Client: My target is a PPE domain-containing protein from Carbonactinospora thermoautotrophica: MVSREDHIRMWQEIHAGDPMRINSAGSGWNQLANDYAIVAARLREEIAKSAHVWQGQAAEEFRAELSKLEQRTRGFIEQASGFGEVMFALAKALGEAQSRMPEVPPERNIFQEGYAEAKEFVTGE

The starting design is an 85-residue minibinder: MAEAIEAQRDILDVLDDLEKVNKKPQKFLEEQIEEGDDDNSELTRRLRRVLRALRGTIDYVDYLDDVLSELAAKAEKKAKKKKKK

Co-folded model of the target and the binder:
Amino acid sequence: MVSREDHIRMWQEIHAGDPMRINSAGSGWNQLANDYAIVAARLREEIAKSAHVWQGQAAEEFRAELSKLEQRTRGFIEQASGFGEVMFALAKALGEAQSRMPEVPPERNIFQEGYAEAKEFVTGE
Amino acid sequence: MAEAIEAQRDILDVLDDLEKVNKKPQKFLEEQIEEGDDDNSELTRRLRRVLRALRGTIDYVDYLDDVLSELAAKAEKKAKKKKKK
């Protein structure tokens, strides 16, 4: 059974979030994934180019380590893209929840509800 | 020879770029974890796992930078000795 205090806390947690900030964070994660992709491609290119002019056991061992680093970097591309997708989905769900879940108890204090929303971090500016 | 040293320096430049790219999410993740009210939330635990992996990768980049810088310095010394002959 959800108490009145629990319902108020849930409402406050939903309205403390800012869908526009979360959406902007998602865009930031996508830009980061692109930055990782560019650097990973450069690393792969430089590894391959170095094999033509820098040879020997130490060079081969170092290139193996660089290939491991490239794999780690490509892993971050996927994680950053995944975070971006999660942030976009969260922003959409939060925005919908905010428009459908009024403060409880909301009766008789309609202007207080509007004041709370105006004062909340929904301004997104 | 000179081409190998140049290739080594090109790799060092890429490692520098990778460090710059890694620093952006490091600060963001640290701020989000500190700002969070619930240290035990699933989101916070996920952010901490990513932050640990990122810090480990930053350390790995620093290590490879050090190793390659030493290799390049040794190669330059050998090239100078050959030129003096």

Where do they meet?

Consultant: Two binder helices lie along a helical, largely hydrophobic face of the target, with Trp54 and Phe62 at one end, Trp29 and Phe83 at the other, and charged Asp35, Arg42 and Glu46 along the edge. The structures and binding effects, however plausible, are computed rather than measured.

Client: Is valine 21 to asparagine an improvement or a regression over the start?

Consultant: A large predicted regression. Binder Val21 rests against target Asp35 and Tyr36, and the mutant has no reliable placement. Burying a polar amide there is probably costly.

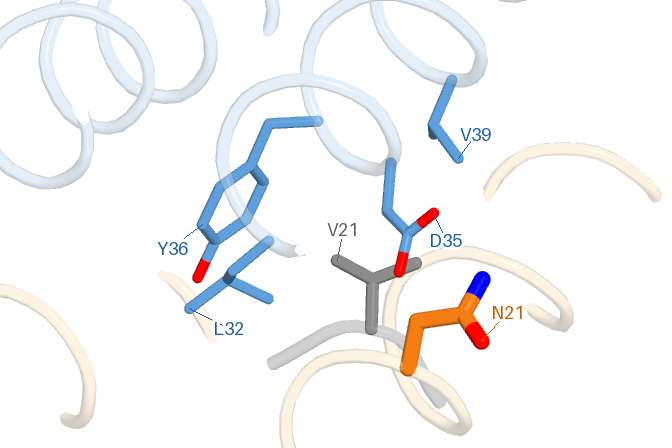
Valine 21 to asparagine, overlaid on the earlier pose near target Asp35 and Tyr36, with the old side chain gray, the new orange and target residues blue. Throughout, dashed lines are the polar contacts of just the one model drawn; the text counts only contacts that most of the models share.

Client: Are alanine 7 to leucine, aspartate 10 to phenylalanine and leucine 68 to tyrosine together going to worsen binding?

Consultant: Yes, it is predicted to be far worse. The original residues meet target Ser50, Glu46 and the Trp54/Phe62 pair, respectively. No convincing complex emerges; added bulk may be responsible, but no single mutation can be blamed.

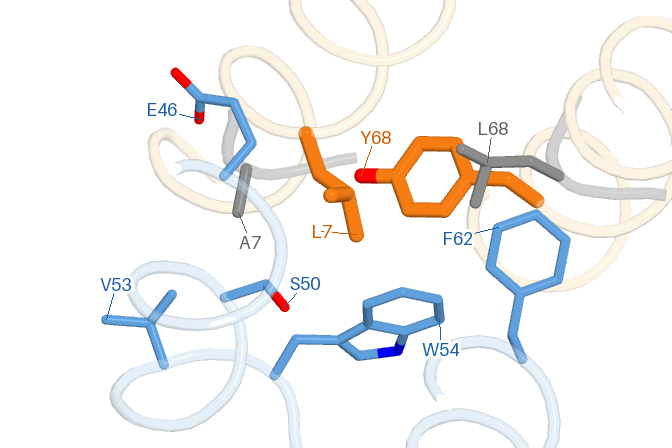
Alanine 7 to leucine and leucine 68 to tyrosine, overlaid near target Ser50, Trp54 and Phe62.

Client: Tag aspartate 10 to arginine plus isoleucine 11 to leucine: better, worse or tie.

Consultant: Better, as predicted binding goes, so this becomes the incumbent, the design that mutations build on. Binder Arg10 replaces a like-charge pairing with a salt bridge to target Glu46. Binder Leu11 keeps target Trp54 and Leu66 and adds Glu46 and Ile47. Either mutation could supply the gain.

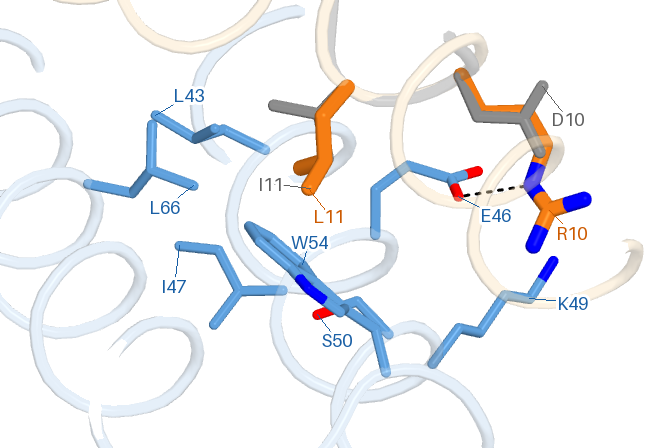
Aspartate 10 to arginine and isoleucine 11 to leucine, with target Glu46, Ile47, Trp54 and Leu66.

Client: With alanine 4 to valine and glutamine 32 to asparagine, is binding tighter or looser?

Consultant: Much looser, by prediction. Binder position 4 still touches target Trp54, and neither amide at binder position 32 makes steady contact. The contacts don't explain so large a loss.

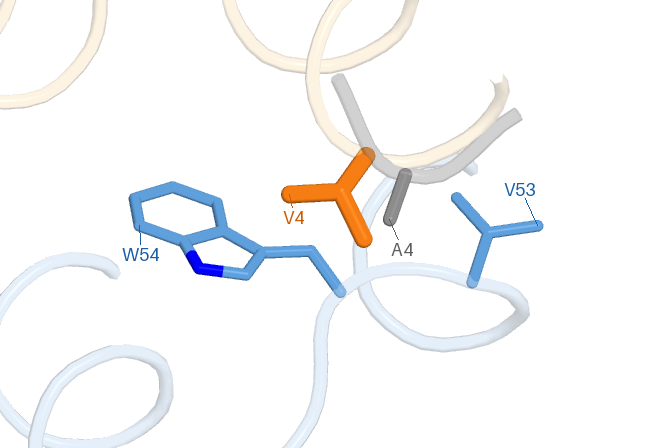
Alanine 4 to valine, beside target Val53 and Trp54.

Client: Would valine 14 to phenylalanine bind better or worse than the incumbent?

Consultant: Far worse, as modelled. The ring keeps valine's contacts with target Arg42 and Leu43 but loses Glu46. The binder shifts, giving up contacts with target Ser50 and Ile47, which suggests the ring is too big.

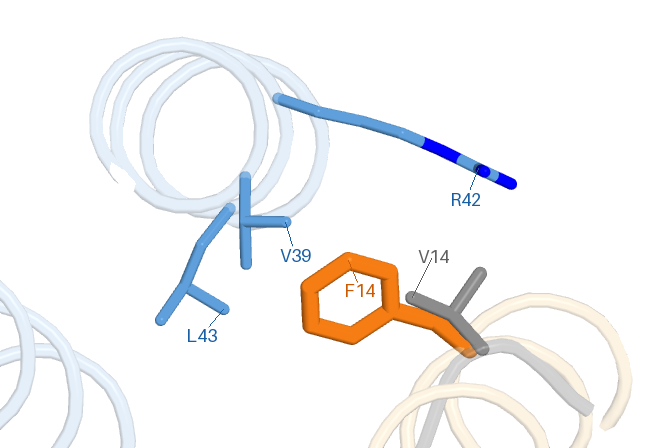
Valine 14 to phenylalanine near target Arg42 and Leu43, with the old binder overlaid on the new pose.

Client: Leucine 18 to valine, phenylalanine 28 to tyrosine and leucine 64 to tyrosine: improvement or regression?

Consultant: A large computed regression, with no dependable pose. Binder Leu18 normally meets target Tyr36, Val39 and Leu69, binder Phe28 target Trp29, and binder Leu64 the target's Phe62 region. Three packing sites change at once, obscuring the cause.

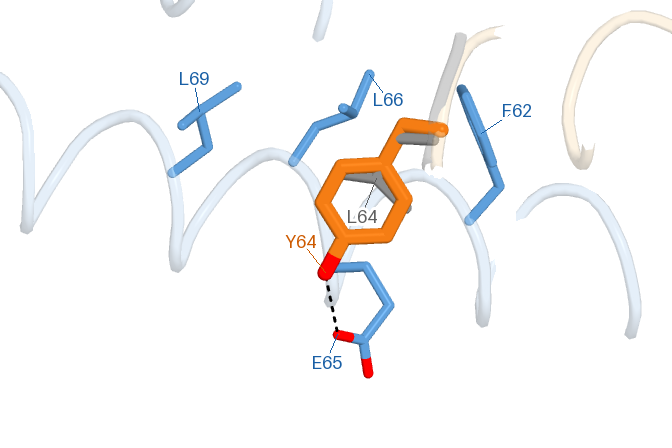
Leucine 64 to tyrosine, among target Phe62, Glu65 and Leu69.

Client: Is leucine 68 to valine going to bind worse?

Consultant: Yes, far worse in the prediction. Leucine spans target Trp54 and Phe62, while the shorter valine reaches only Phe62. Binder Thr57, Tyr60 and Leu64 also lose contacts, so leucine's reach may help seat the second helix.

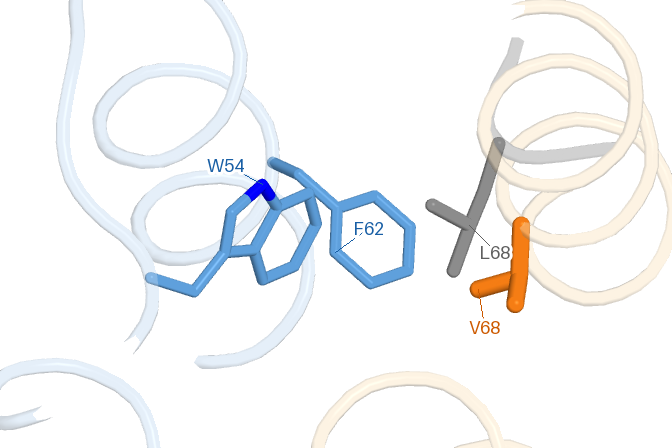
Leucine 68 to valine, beside target Trp54 and Phe62.

Client: Tag alanine 4 to leucine, leucine 54 to isoleucine and valine 61 to phenylalanine: better, worse or tie.

Consultant: Worse, by a wide predicted margin. The original residues touch target Trp54, Phe76 and Leu69, respectively. Crowding is plausible, but the mutant's placement is too uncertain to tell.

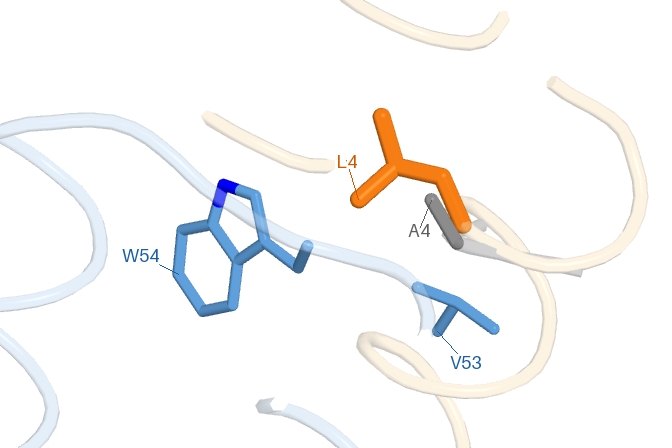
Alanine 4 to leucine, beside target Val53 and Trp54.

Client: Do valine 14 to isoleucine, phenylalanine 28 to methionine and alanine 53 to glutamate tighten or loosen binding?

Consultant: They are predicted to tighten it, and all three join the incumbent. Binder Ile14 keeps target Arg42, Leu43 and Glu46, and binder position 53 still touches target Phe76. Flexible Met28 of the binder keeps target Trp29 and adds Gly28, while binder Gln32 gains a hydrogen bond to that tryptophan. This design alone cannot apportion the credit.

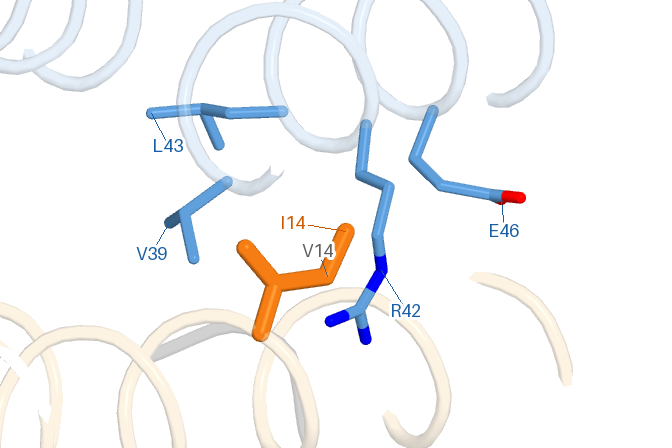
Valine 14 to isoleucine, among target Arg42, Leu43 and Glu46.

Client: Would glutamate 3 to isoleucine, leucine 11 to aspartate and glutamate 42 to valine bind better or worse?

Consultant: Far worse, by prediction, with no credible pose. In the incumbent, Glu3 touches target Val53 and Glu42 has no steady partner. Pushing a charge between target Trp54 and Leu66, where binder Leu11 sits, is the likeliest cause, though it is not isolated.

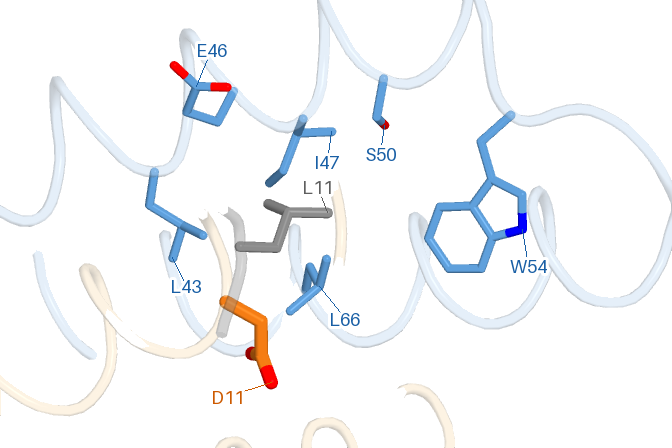
Leucine 11 to aspartate, overlaid near target Glu46, Trp54 and Leu66.

Client: Are glutamate 3 to serine, glutamate 42 to aspartate and leucine 64 to phenylalanine an improvement or a regression?

Consultant: A large modelled regression. Binder Ser3 only grazes target Val53, and binder position 42 remains unengaged. Binder Phe64 trades target Phe62 and Leu69 for Leu66. Distant contacts with target Phe76 and Gln79 disappear, so the ring may unsettle the second helix.

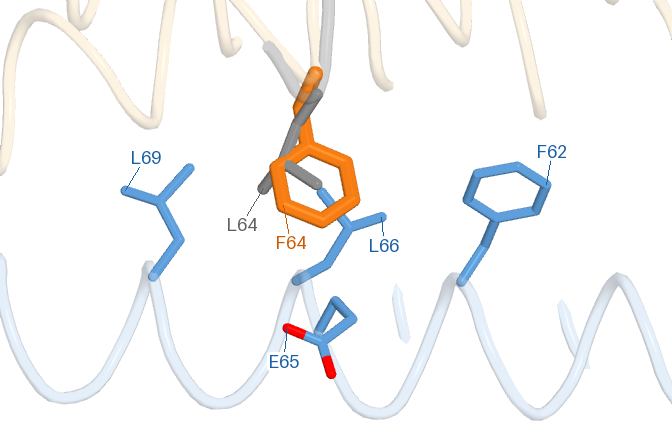
Leucine 64 to phenylalanine, among target Phe62, Glu65, Leu66 and Leu69.

Client: Are leucine 11 to phenylalanine, leucine 15 to alanine and methionine 28 to isoleucine going to worsen binding?

Consultant: Yes, predicted binding falls sharply, and the pose is unresolved. Binder Leu15 only brushes target Leu66 and Leu69, whereas binder Leu11 and Met28 each meet a target tryptophan. Reshaping those two may matter more.

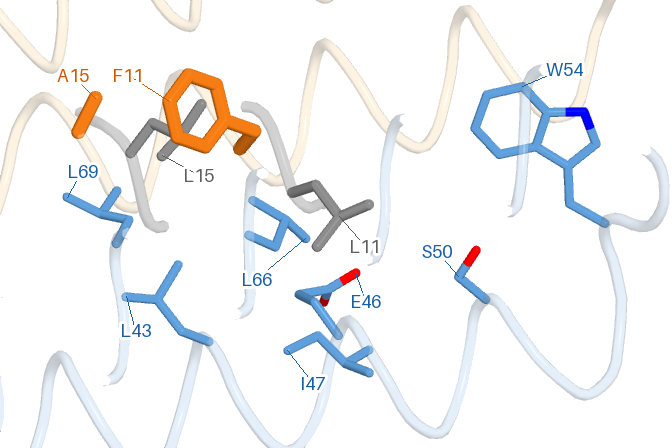
Leucine 11 to phenylalanine and leucine 15 to alanine, with target Trp54, Leu66 and Leu69.

Client: Tag methionine 28 to phenylalanine: better, worse or tie.

Consultant: Worse, and the computed drop is large. The ring adds target Ala25 and Leu32 to Gly28 and Trp29, but binder Gln32 loses its hydrogen bond. This reversal isolates methionine's value in the incumbent, perhaps because a flexible chain fits more easily. More contacts need not mean a better fit.

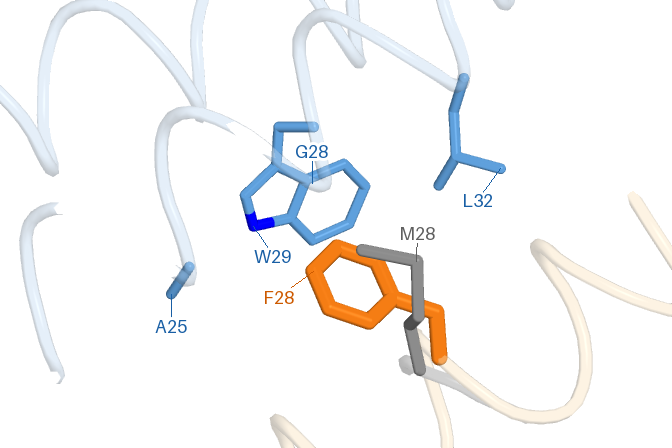
Methionine 28 to phenylalanine, near target Ala25, Gly28, Trp29 and Leu32.

Client: With arginine 46 to alanine and leucine 71 to phenylalanine, is binding tighter or looser?

Consultant: Neither; it is predicted to be about equal, so the incumbent stays. Binder Ala46 keeps target Phe83 but loses the hydrogen bond to Gln79. Binder Phe71 keeps target Trp54 and adds Ala58 and Phe62. The effects may cancel, or both be small.

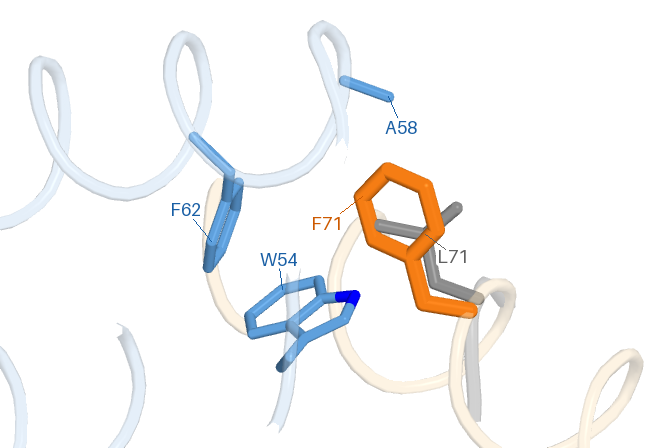
Leucine 71 to phenylalanine, beside target Trp54, Ala58 and Phe62.

Client: Would leucine 11 to tyrosine bind better or worse?

Consultant: Far worse, as modelled. Tyrosine keeps leucine's partners, reaches target Phe62, and hydrogen-bonds to target Ser50 and the Glu46 backbone, while binder Ala7 loses its contact. Accommodating a bulky, polar ring probably costs more than those bonds repay.

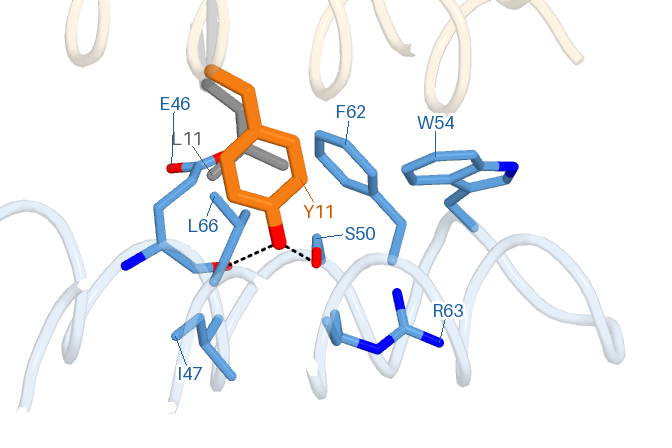
Leucine 11 to tyrosine, among target Glu46, Ser50, Trp54 and Phe62.

Client: Is proline 25 to phenylalanine an improvement or a regression?

Consultant: A predicted improvement, and the new incumbent. Proline touches target Leu32 and Tyr36; phenylalanine also reaches Trp29 and Phe76, apparently filling an aromatic hollow. Binder Lys24 and Met28 gain contact with target Leu32. Binder Gln32 loses its hydrogen bond here too, so that bond seems dispensable.

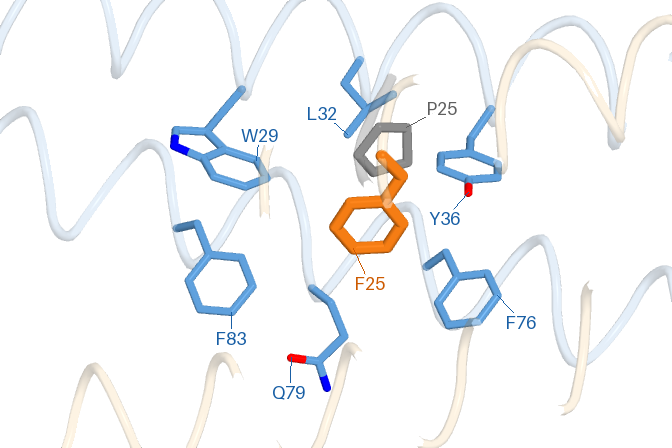
Proline 25 to phenylalanine, among target Trp29, Leu32, Tyr36 and Phe76.

Client: Is lysine 24 to methionine going to bind worse?

Consultant: No, about equally by prediction, and the incumbent stands. Methionine keeps the contact with target Leu32 but drops the salt bridge to Asp35, suggesting that this bridge adds little overall.

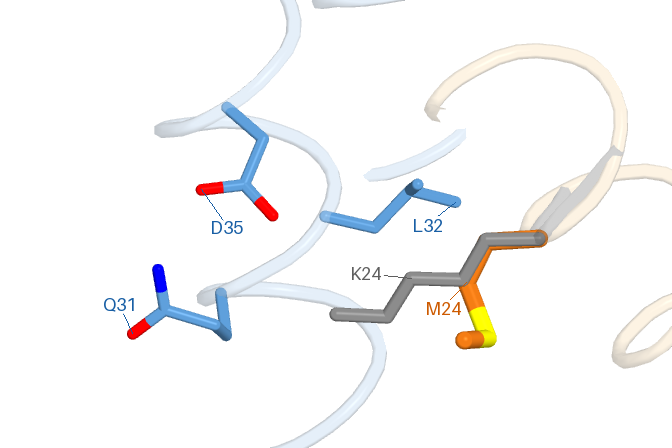
Lysine 24 to methionine, near target Gln31, Leu32 and Asp35.

Client: Tag leucine 47 to arginine, valine 50 to alanine and glutamate 53 to aspartate: better, worse or tie.

Consultant: A predicted tie, so none is kept. Binder positions 47 and 50 still touch target Phe83, though alanine loses Gln79, and binder position 53 still only skims target Phe76. This stretch appears tolerant.

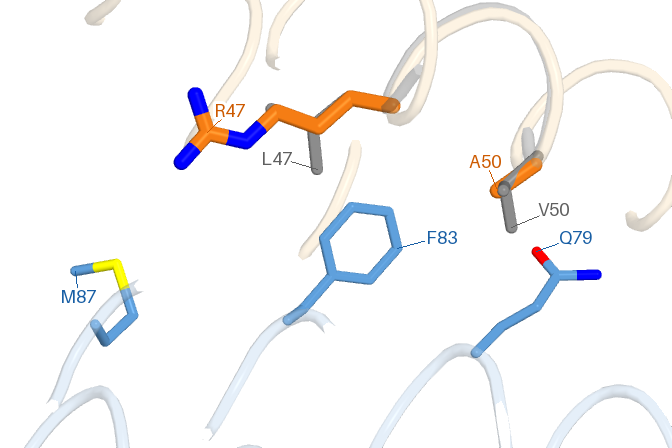
Leucine 47 to arginine and valine 50 to alanine, near target Gln79, Phe83 and Met87.

Client: Which design is best overall?

Consultant: The one carrying Arg10, Leu11, Ile14, Phe25, Met28 and Glu53. It is predicted to bind far better than the start, with a confidently modelled interface: MAEAIEAQRRLLDILDDLEKVNKKFQKMLEEQIEEGDDDNSELTRRLRRVLRELRGTIDYVDYLDDVLSELAAKAEKKAKKKKKK

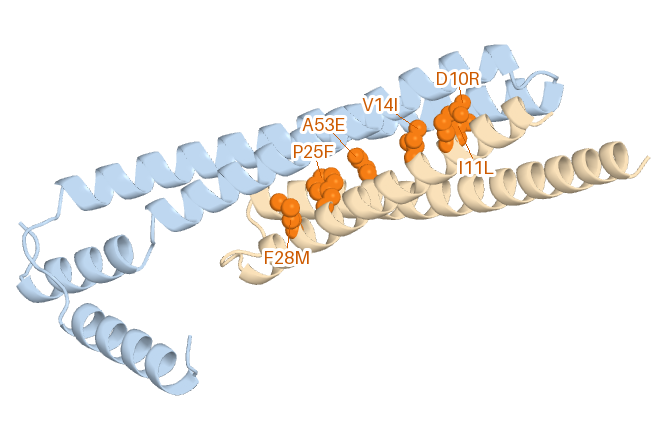
The whole final complex, target pale blue and binder pale orange, with side chains that differ from the start as orange spheres.

Client: What does this target want from a binder?

Consultant: The predictions favor moderately sized aliphatic side chains along most of the interface: binder Leu11 and Leu68 against target Trp54, binder Ile14 against target Leu43, binder Val21 against target Tyr36, and probably binder Leu64 against target Phe62. Near target Trp29, they favor phenylalanine at binder position 25 and flexible methionine at 28. Binder Arg10 complements target Glu46, though its separate contribution is unknown.

Binder positions 24, 46, 47, 50, 53 and 71 look more forgiving. Avoid aromatic rings at binder positions 11, 14 and 28, a polar side chain at 21 and a shorter one at 68. Extra contacts appear to help only where the target has room for them.